# Side-chain replacements in a nanobody against a Clostridiaceae RNA-binding protein

The starting design was a nanobody modelled with all three CDR loops against an RNA-binding protein from a Clostridiaceae bacterium. All structures and binding effects described here were computed, not measured.

Target (possibly a single domain): MTSFVHDIRPGMVVRSVAGHDKNSSYLVLQTAADRVWLCDGSSRPVSKLKLKNVRHVRIVDPDEQTEFLEDLQKLGDDGQKNARIRQLLSPYNLKHPLNPARNEGGT

Starting nanobody: EVKLVESGGGLVQPGGSLRLSCAASGSNFKDFLMGWYRQTPGKQRDLVADIDTQGNTYYGDSVKGRFTISRDNTKNTVYLQMNSLKPEDTAVYYCYGQDLVGPHYWGQGTQVTVSS

Backbone model:
Amino acid sequence: MTSFVHDIRPGMVVRSVAGHDKNSSYLVLQTAADRVWLCDGSSRPVSKLKLKNVRHVRIVDPDEQTEFLEDLQKLGDDGQKNARIRQLLSPYNLKHPLNPARNEGGT
Amino acid sequence: EVKLVESGGGLVQPGGSLRLSCAASGSNFKDFLMGWYRQTPGKQRDLVADIDTQGNTYYGDSVKGRFTISRDNTKNTVYLQMNSLKPEDTAVYYCYGQDLVGPHYWGQGTQVTVSS
Repeated sequence: MTSFVHDIRPGMVVRSVAGHDKNSSYLVLQTAADRVWLCDGSSRPVSKLKLKNVRHVRIVDPDEQTEFLEDLQKLGDDGQKNARIRQLLSPYNLKHPLNPARNEGGT
Repeated sequence: EVKLVESGGGLVQPGGSLRLSCAASGSNFKDFLMGWYRQTPGKQRDLVADIDTQGNTYYGDSVKGRFTISRDNTKNTVYLQMNSLKPEDTAVYYCYGQDLVGPHYWGQGTQVTVSS
């Protein structure tokens, strides 16, 4: 009995575990039911969020980044938002590869 | 400040149709995940449909094939076309908006009653 469902919330960093974008890291911006809308500030800027099912992502950082999201909301320009999101995500691509240690044996 | 105002509710016979509208003011509407929830007395609000910033739609199982959600970003309005209405669709329908990185917003609701 394996549950992949953690309570994924806006502000968390996730990594794709399926599809053409496998291993990409994203910031979660919007959620509804079992769906998440993701942003990387690059190929998926705030104007072109990536929609995925929660079962196709894994939490890399469960910190909801509350202050970051509040700061992001105050920026009036999408380019500024995207640049800040790229800065946020940079360490996660280097520091946390697809993370077997944060997942229960890769399941 | 963001304000959501629903319209289009009312009384209709089974098999009939209604179109709900939700006009948003004071918002960057293009960034909102927009949707409709409904609630009957004594029950939790149920997701009816939503539409994301790129036009992808989602429908609850009980309304698939009968309801259609759409949005017009030039008018800051989301629509719910409700066809083949059943008595079970009787509820208060709430417009809902989720900002890109900001708060969530709810309209005050509009009554839909399906009765012969």

Residues are numbered sequentially along each chain, without an antibody numbering scheme. CDR1 lay by target Gln30, Trp37 and Asp78, while CDR2 covered target strand residues Arg35 and Trp37 and loop residues Lys48 and Leu49. CDR3 ran along target Leu29 to Thr31 and reached helical Leu72 and Gln73. Each candidate carried replacements in the nanobody and was compared with the baseline, the best design up to that point.

## 1. Thr53Ser

Thr53, in CDR2, had no steady target contact. Predicted binding rose, and the candidate became the baseline. Ser53 had none either. Binder Asp31 no longer lay near the like-charged target Asp78, which may have helped, but no direct contact explained the gain.

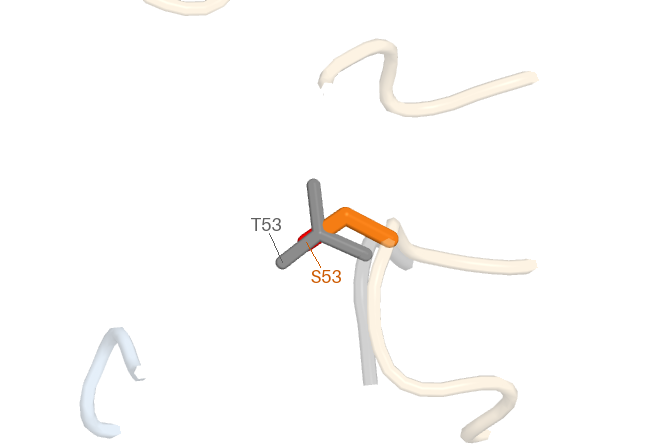
Thr53Ser, with no target residue near enough to draw; close-ups show old side chains in gray, new ones in orange and target residues in blue. Here and below, any dashes link polar atoms that lie close in one sampled model; the discussion ignores those that don't recur across predictions.

## 2. Asp52Trp

Asp52, in CDR2, hydrogen-bonded to target Trp37 and rested against it. The candidate was predicted to be far inferior to the baseline and was dropped. No reliable pose emerged. Tryptophan probably crowded the site while removing a hydrogen-bond acceptor.

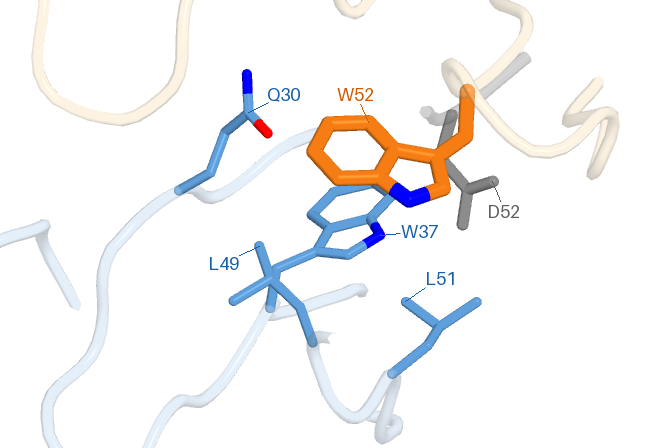
Asp52Trp with target Gln30, Trp37, Leu49 and Leu51.

## 3. Leu100Asn

Leu100, in CDR3, nestled against target Leu29, Val46 and Leu49. The replacement was expected to weaken binding greatly and was discarded. The complex could not be modelled with confidence. Asparagine is close to leucine in size, so its polarity was the likelier problem in this hydrophobic patch.

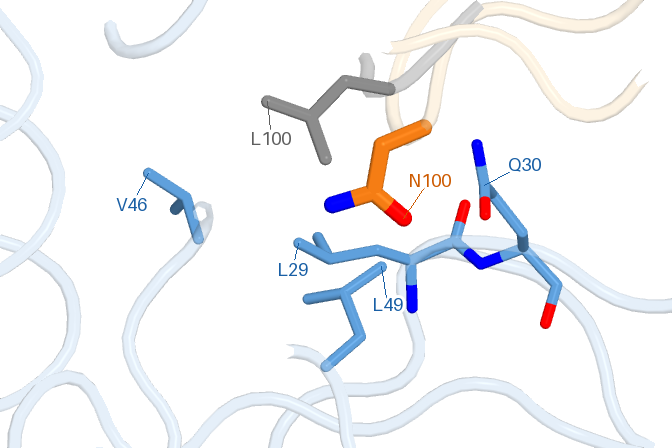
Leu100Asn, overlaid on the earlier pose, with target Leu29, Gln30, Val46 and Leu49.

## 4. Asp52Tyr

Tyrosine replaced the aspartate that hydrogen-bonded to target Trp37. The computed effect was strongly unfavorable, and the baseline stood. The binding pose was again uncertain. Although tyrosine can form hydrogen bonds, its ring presumably holds the hydroxyl too far out to substitute for a short carboxylate.

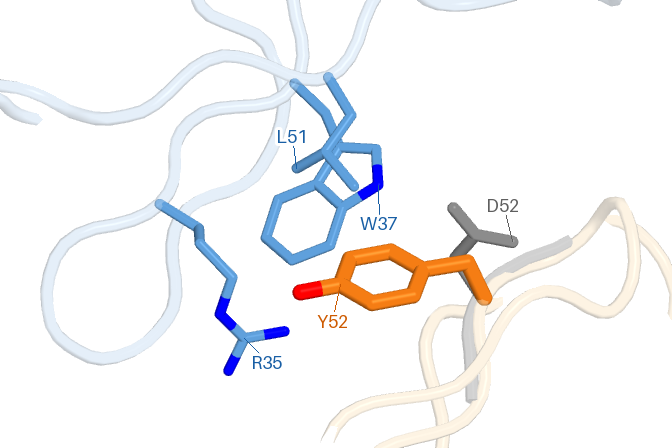
Asp52Tyr, overlaid on the earlier pose, with target Arg35, Trp37 and Leu51.

## 5. Asp31Ser/Asn56Arg

Asp31, in CDR1, made a backbone hydrogen bond to target Gln30; Asn56, in CDR2, had no persistent partner. Predicted binding went up, and both replacements were carried forward. Ser31 kept the backbone bond. Arg56 packed against target Leu51 and hydrogen-bonded to the backbone of target Leu49, despite approaching the positive target Arg44. Its reach plausibly helped, but neither replacement was tested alone.

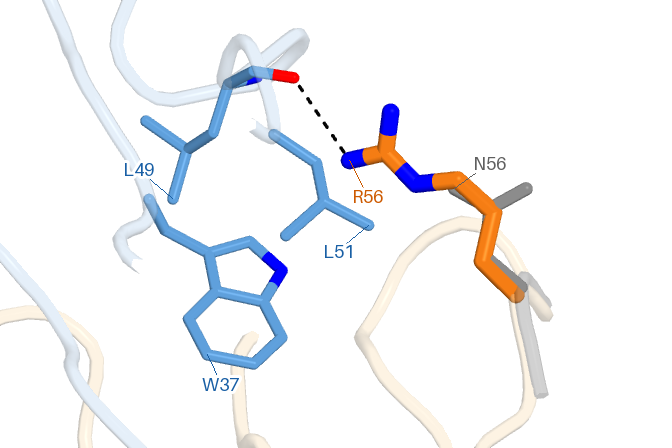
Asn56Arg with target Trp37, Leu49 and Leu51.

## 6. Pro103Thr

Pro103, in CDR3, only grazed target Gln73. The candidate was modelled as superior to the baseline and succeeded it. Thr103 made no lasting contact, but binder Asp99 gained a hydrogen bond to target Gln73, and binder Gly102 a backbone-to-backbone bond with target Leu29. Binder Leu100 lost target Leu49, and binder Val101 lost target Leu72. Removing the rigid proline may have let the loop settle differently.

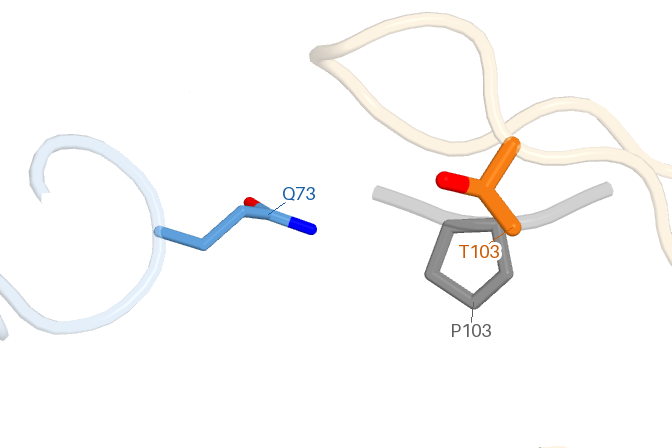
Pro103Thr with target Gln73.

## 7. Leu33Gly/Asp50Tyr

Leu33, in CDR1, leaned on target Trp37, and Asp50, in CDR2, formed a salt bridge with target Arg35. The pair was expected to weaken binding and was not kept. Gly33 merely brushed target Gln30, Tyr50 packed against target Ala32 and Trp37, and binder Tyr58 reached target Ala33. This packing apparently could not offset the lost leucine and salt bridge, whose separate costs were unresolved.

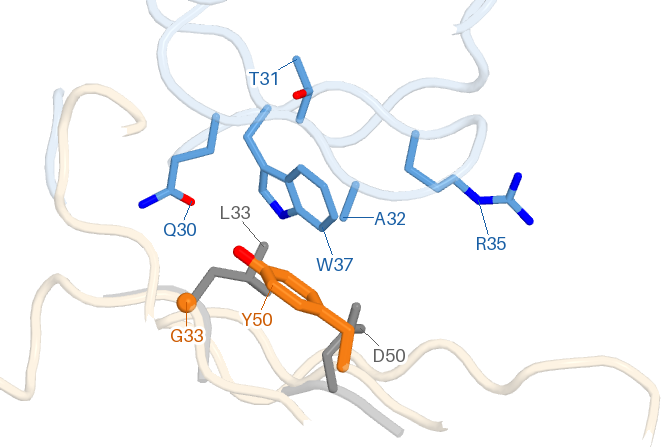
Leu33Gly/Asp50Tyr with target Gln30, Thr31, Ala32, Arg35 and Trp37.

## 8. Asp99Thr/Val101Tyr

In CDR3, Asp99 bonded to target Gln73 and, through a backbone hydrogen bond, to target Gln30; Val101 touched target Leu69 and Gln73. The computed effect was roughly neutral, so the baseline remained. Thr99 kept only the Gln30 bond. Tyr101 packed against target Leu72 and Gln73 and hydrogen-bonded to target Lys81, while binder Leu100 lost target Val46 and Lys81. Gains and losses may have cancelled.

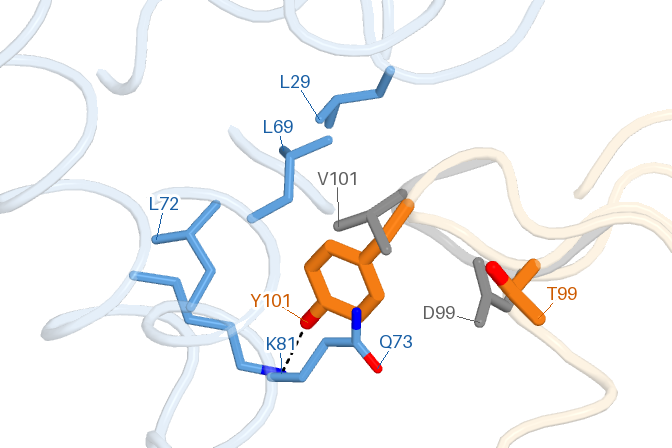
Asp99Thr/Val101Tyr with target Leu29, Leu69, Leu72, Gln73 and Lys81.

## 9. Leu33Trp

Tryptophan replaced the leucine lying against target Trp37. Predicted binding fell sharply, and the candidate was set aside. Trp33 touched target Ala32 and Trp37, but binder Gln98 lost its packing and backbone hydrogen bond with target Gln30. The large ring probably disturbed the fit against the target strands.

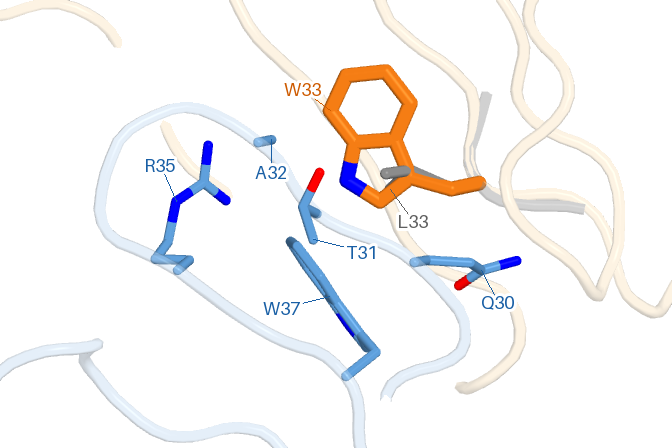
Leu33Trp with target Gln30, Thr31, Ala32, Arg35 and Trp37.

## 10. Tyr58His/Tyr96Ala

Tyr58, in CDR2, lay against target Arg35, and Tyr96, at the base of CDR3, skimmed target Thr31. Modelled binding was on par with the baseline, which was retained. His58 still met Arg35, Ala96 had no steady contact, and binder Leu33 gained packing with target Gln30. Neither tyrosine appeared essential.

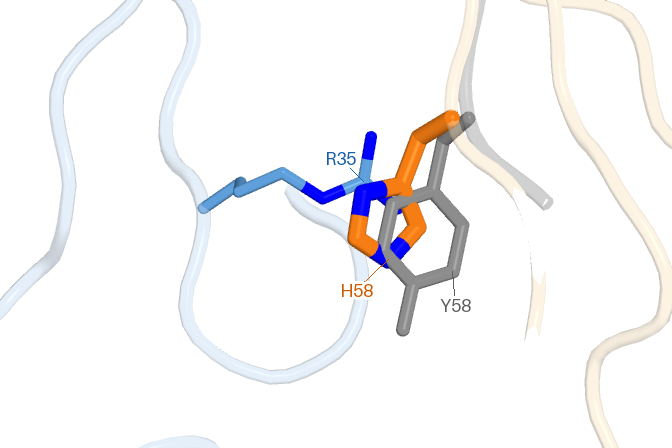
Tyr58His with target Arg35.

## 11. Ser31Ala

Ser31 made a backbone hydrogen bond to target Gln30. Alanine was expected to leave binding about unchanged and was not adopted. The bond persisted, suggesting that the serine hydroxyl contributed little.

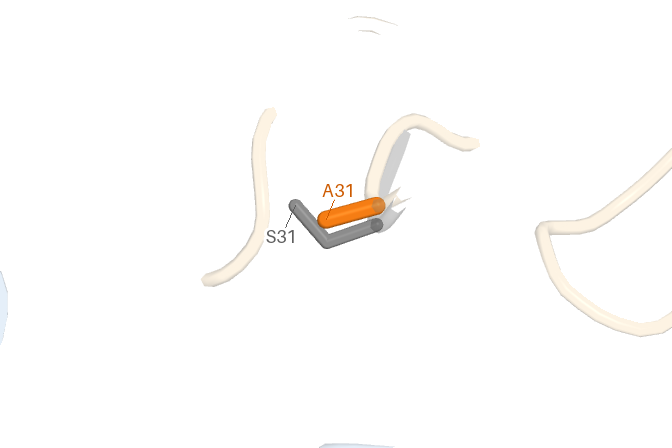
Ser31Ala, with no target residue near enough to draw.

## 12. Ser31Asp/Gly102Ser

Ser31 and Gly102 made backbone hydrogen bonds to target Gln30 and Leu29, respectively. The computed effect was about neutral, and the baseline stayed. Both bonds survived, and Ser102 added packing with target Pro10 and another bond to the Leu29 backbone. Target Asp78 lay near the like-charged Asp31 but formed a salt bridge with binder Lys30, while binder Gln98 lost its contacts with target Gln30. These shifts may have offset one another.

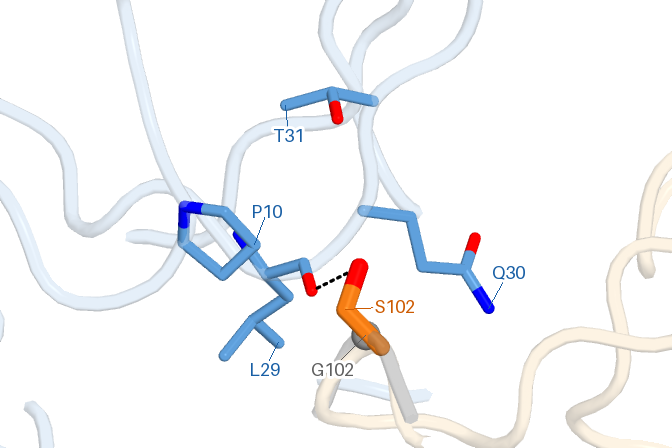
Gly102Ser with target Pro10, Leu29, Gln30 and Thr31.

## 13. Gly102Gln

Glutamine replaced the glycine whose backbone paired with target Leu29. Predicted binding went down, and the replacement was rejected. Gln102 hydrogen-bonded to target Glu64 and the Pro10 backbone and packed against target Pro10 and Leu69, while binder Val101 regained target Leu72. However, the backbone pairing vanished, and binder Leu100 lost target Leu29, Val46 and Lys81. Unlike serine, the longer side chain seemingly pulled the loop out of place.

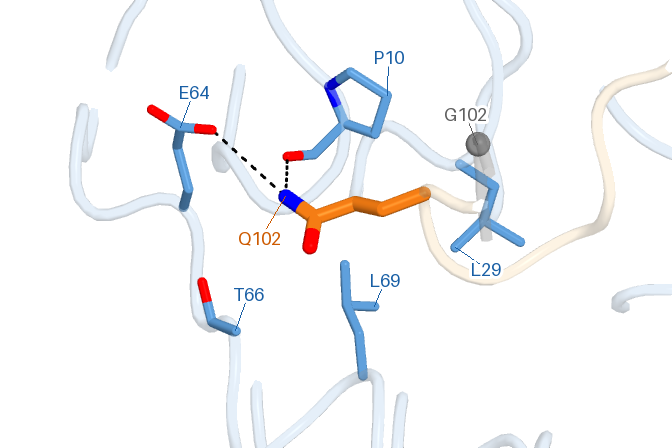
Gly102Gln with target Pro10, Leu29, Glu64, Thr66 and Leu69.

## 14. Tyr58Gly

This replacement removed the ring resting on target Arg35. The candidate was modelled as comparable to the baseline and was not taken forward. Gly58 scarcely reached Arg35, implying that this packing added little.

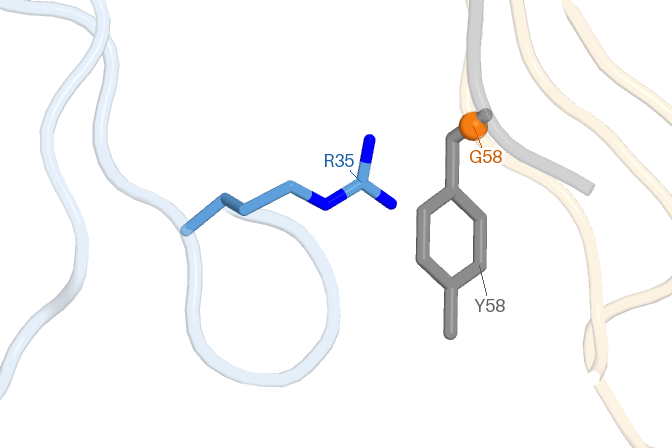
Tyr58Gly with target Arg35.

## 15. Asp52Trp

Asp52, still hydrogen-bonded to and packed against target Trp37, was replaced on the current baseline. Binding was expected to weaken greatly, and aspartate was kept. Trp52 touched target Trp37 and Leu49 but lacked the hydrogen bond. Binder Gln54 lost its packing with target Lys48 and its bond to the Leu49 backbone, and binder Arg56 no longer lay near target Arg44. The bulky ring likely dislodged CDR2.

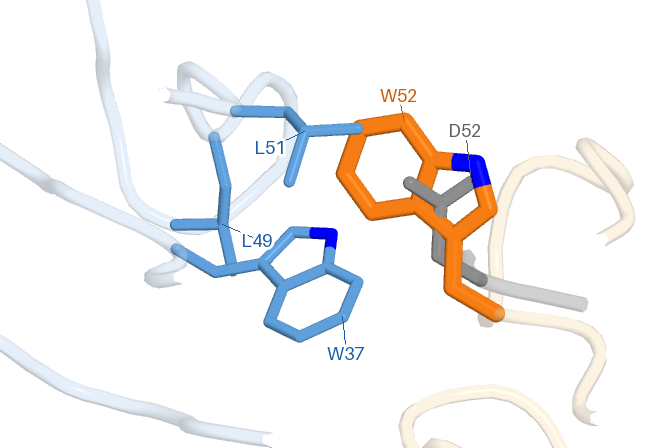
Asp52Trp with target Trp37, Leu49 and Leu51.

## 16. Tyr58Trp

A larger ring replaced the tyrosine beside target Arg35. The computed effect was essentially neutral, leaving the baseline in place. Trp58 also packed against Arg35, consistent with a position largely indifferent to size.

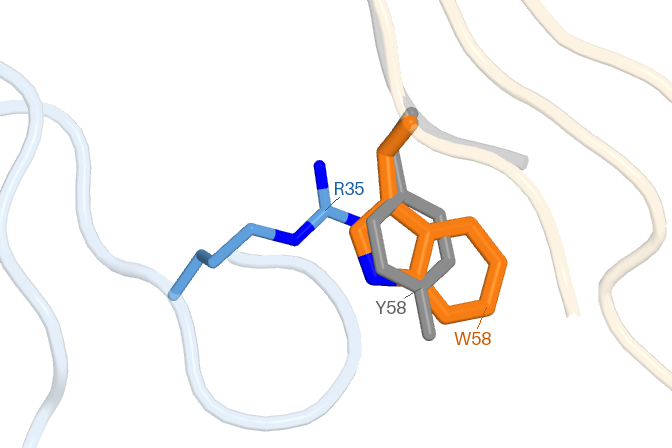
Tyr58Trp with target Arg35.

## The final design and what the target favors

The best design was candidate 6, carrying Asp31Ser/Thr53Ser/Asn56Arg/Pro103Thr. Its interface was modelled with confidence, and its predicted binding was far better than that of the starting design.

Final nanobody: EVKLVESGGGLVQPGGSLRLSCAASGSNFKSFLMGWYRQTPGKQRDLVADIDSQGRTYYGDSVKGRFTISRDNTKNTVYLQMNSLKPEDTAVYYCYGQDLVGTHYWGQGTQVTVSS

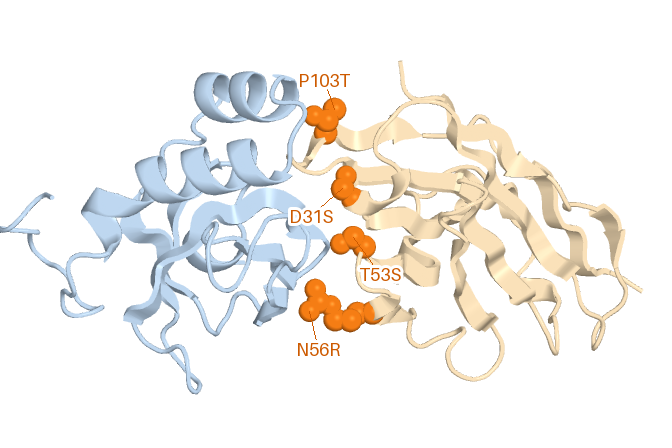
The final complex, with the target in pale blue, the binder in pale orange and side chains differing from the start as orange spheres.

The predictions favored a short hydrogen-bond acceptor at binder position 52 and a moderately sized hydrophobic residue at 33, both against target Trp37. They also favored leucine at binder position 100, beside target Leu29 and Val46. Asp50 opposite target Arg35 and Arg56 reaching target Leu49 and Leu51 belonged to the preferred binder, although neither was tested in isolation.

In CDR3, the models preferred a small residue at 102, preserving backbone pairing with target Leu29, and threonine over proline at 103. Binder positions 31 and 58 tolerated varied side chains. The predictions argued against large aromatics at 52, tryptophan at 33, polar asparagine at 100 and glutamine at 102, since new contacts did not compensate for disturbing the existing fit.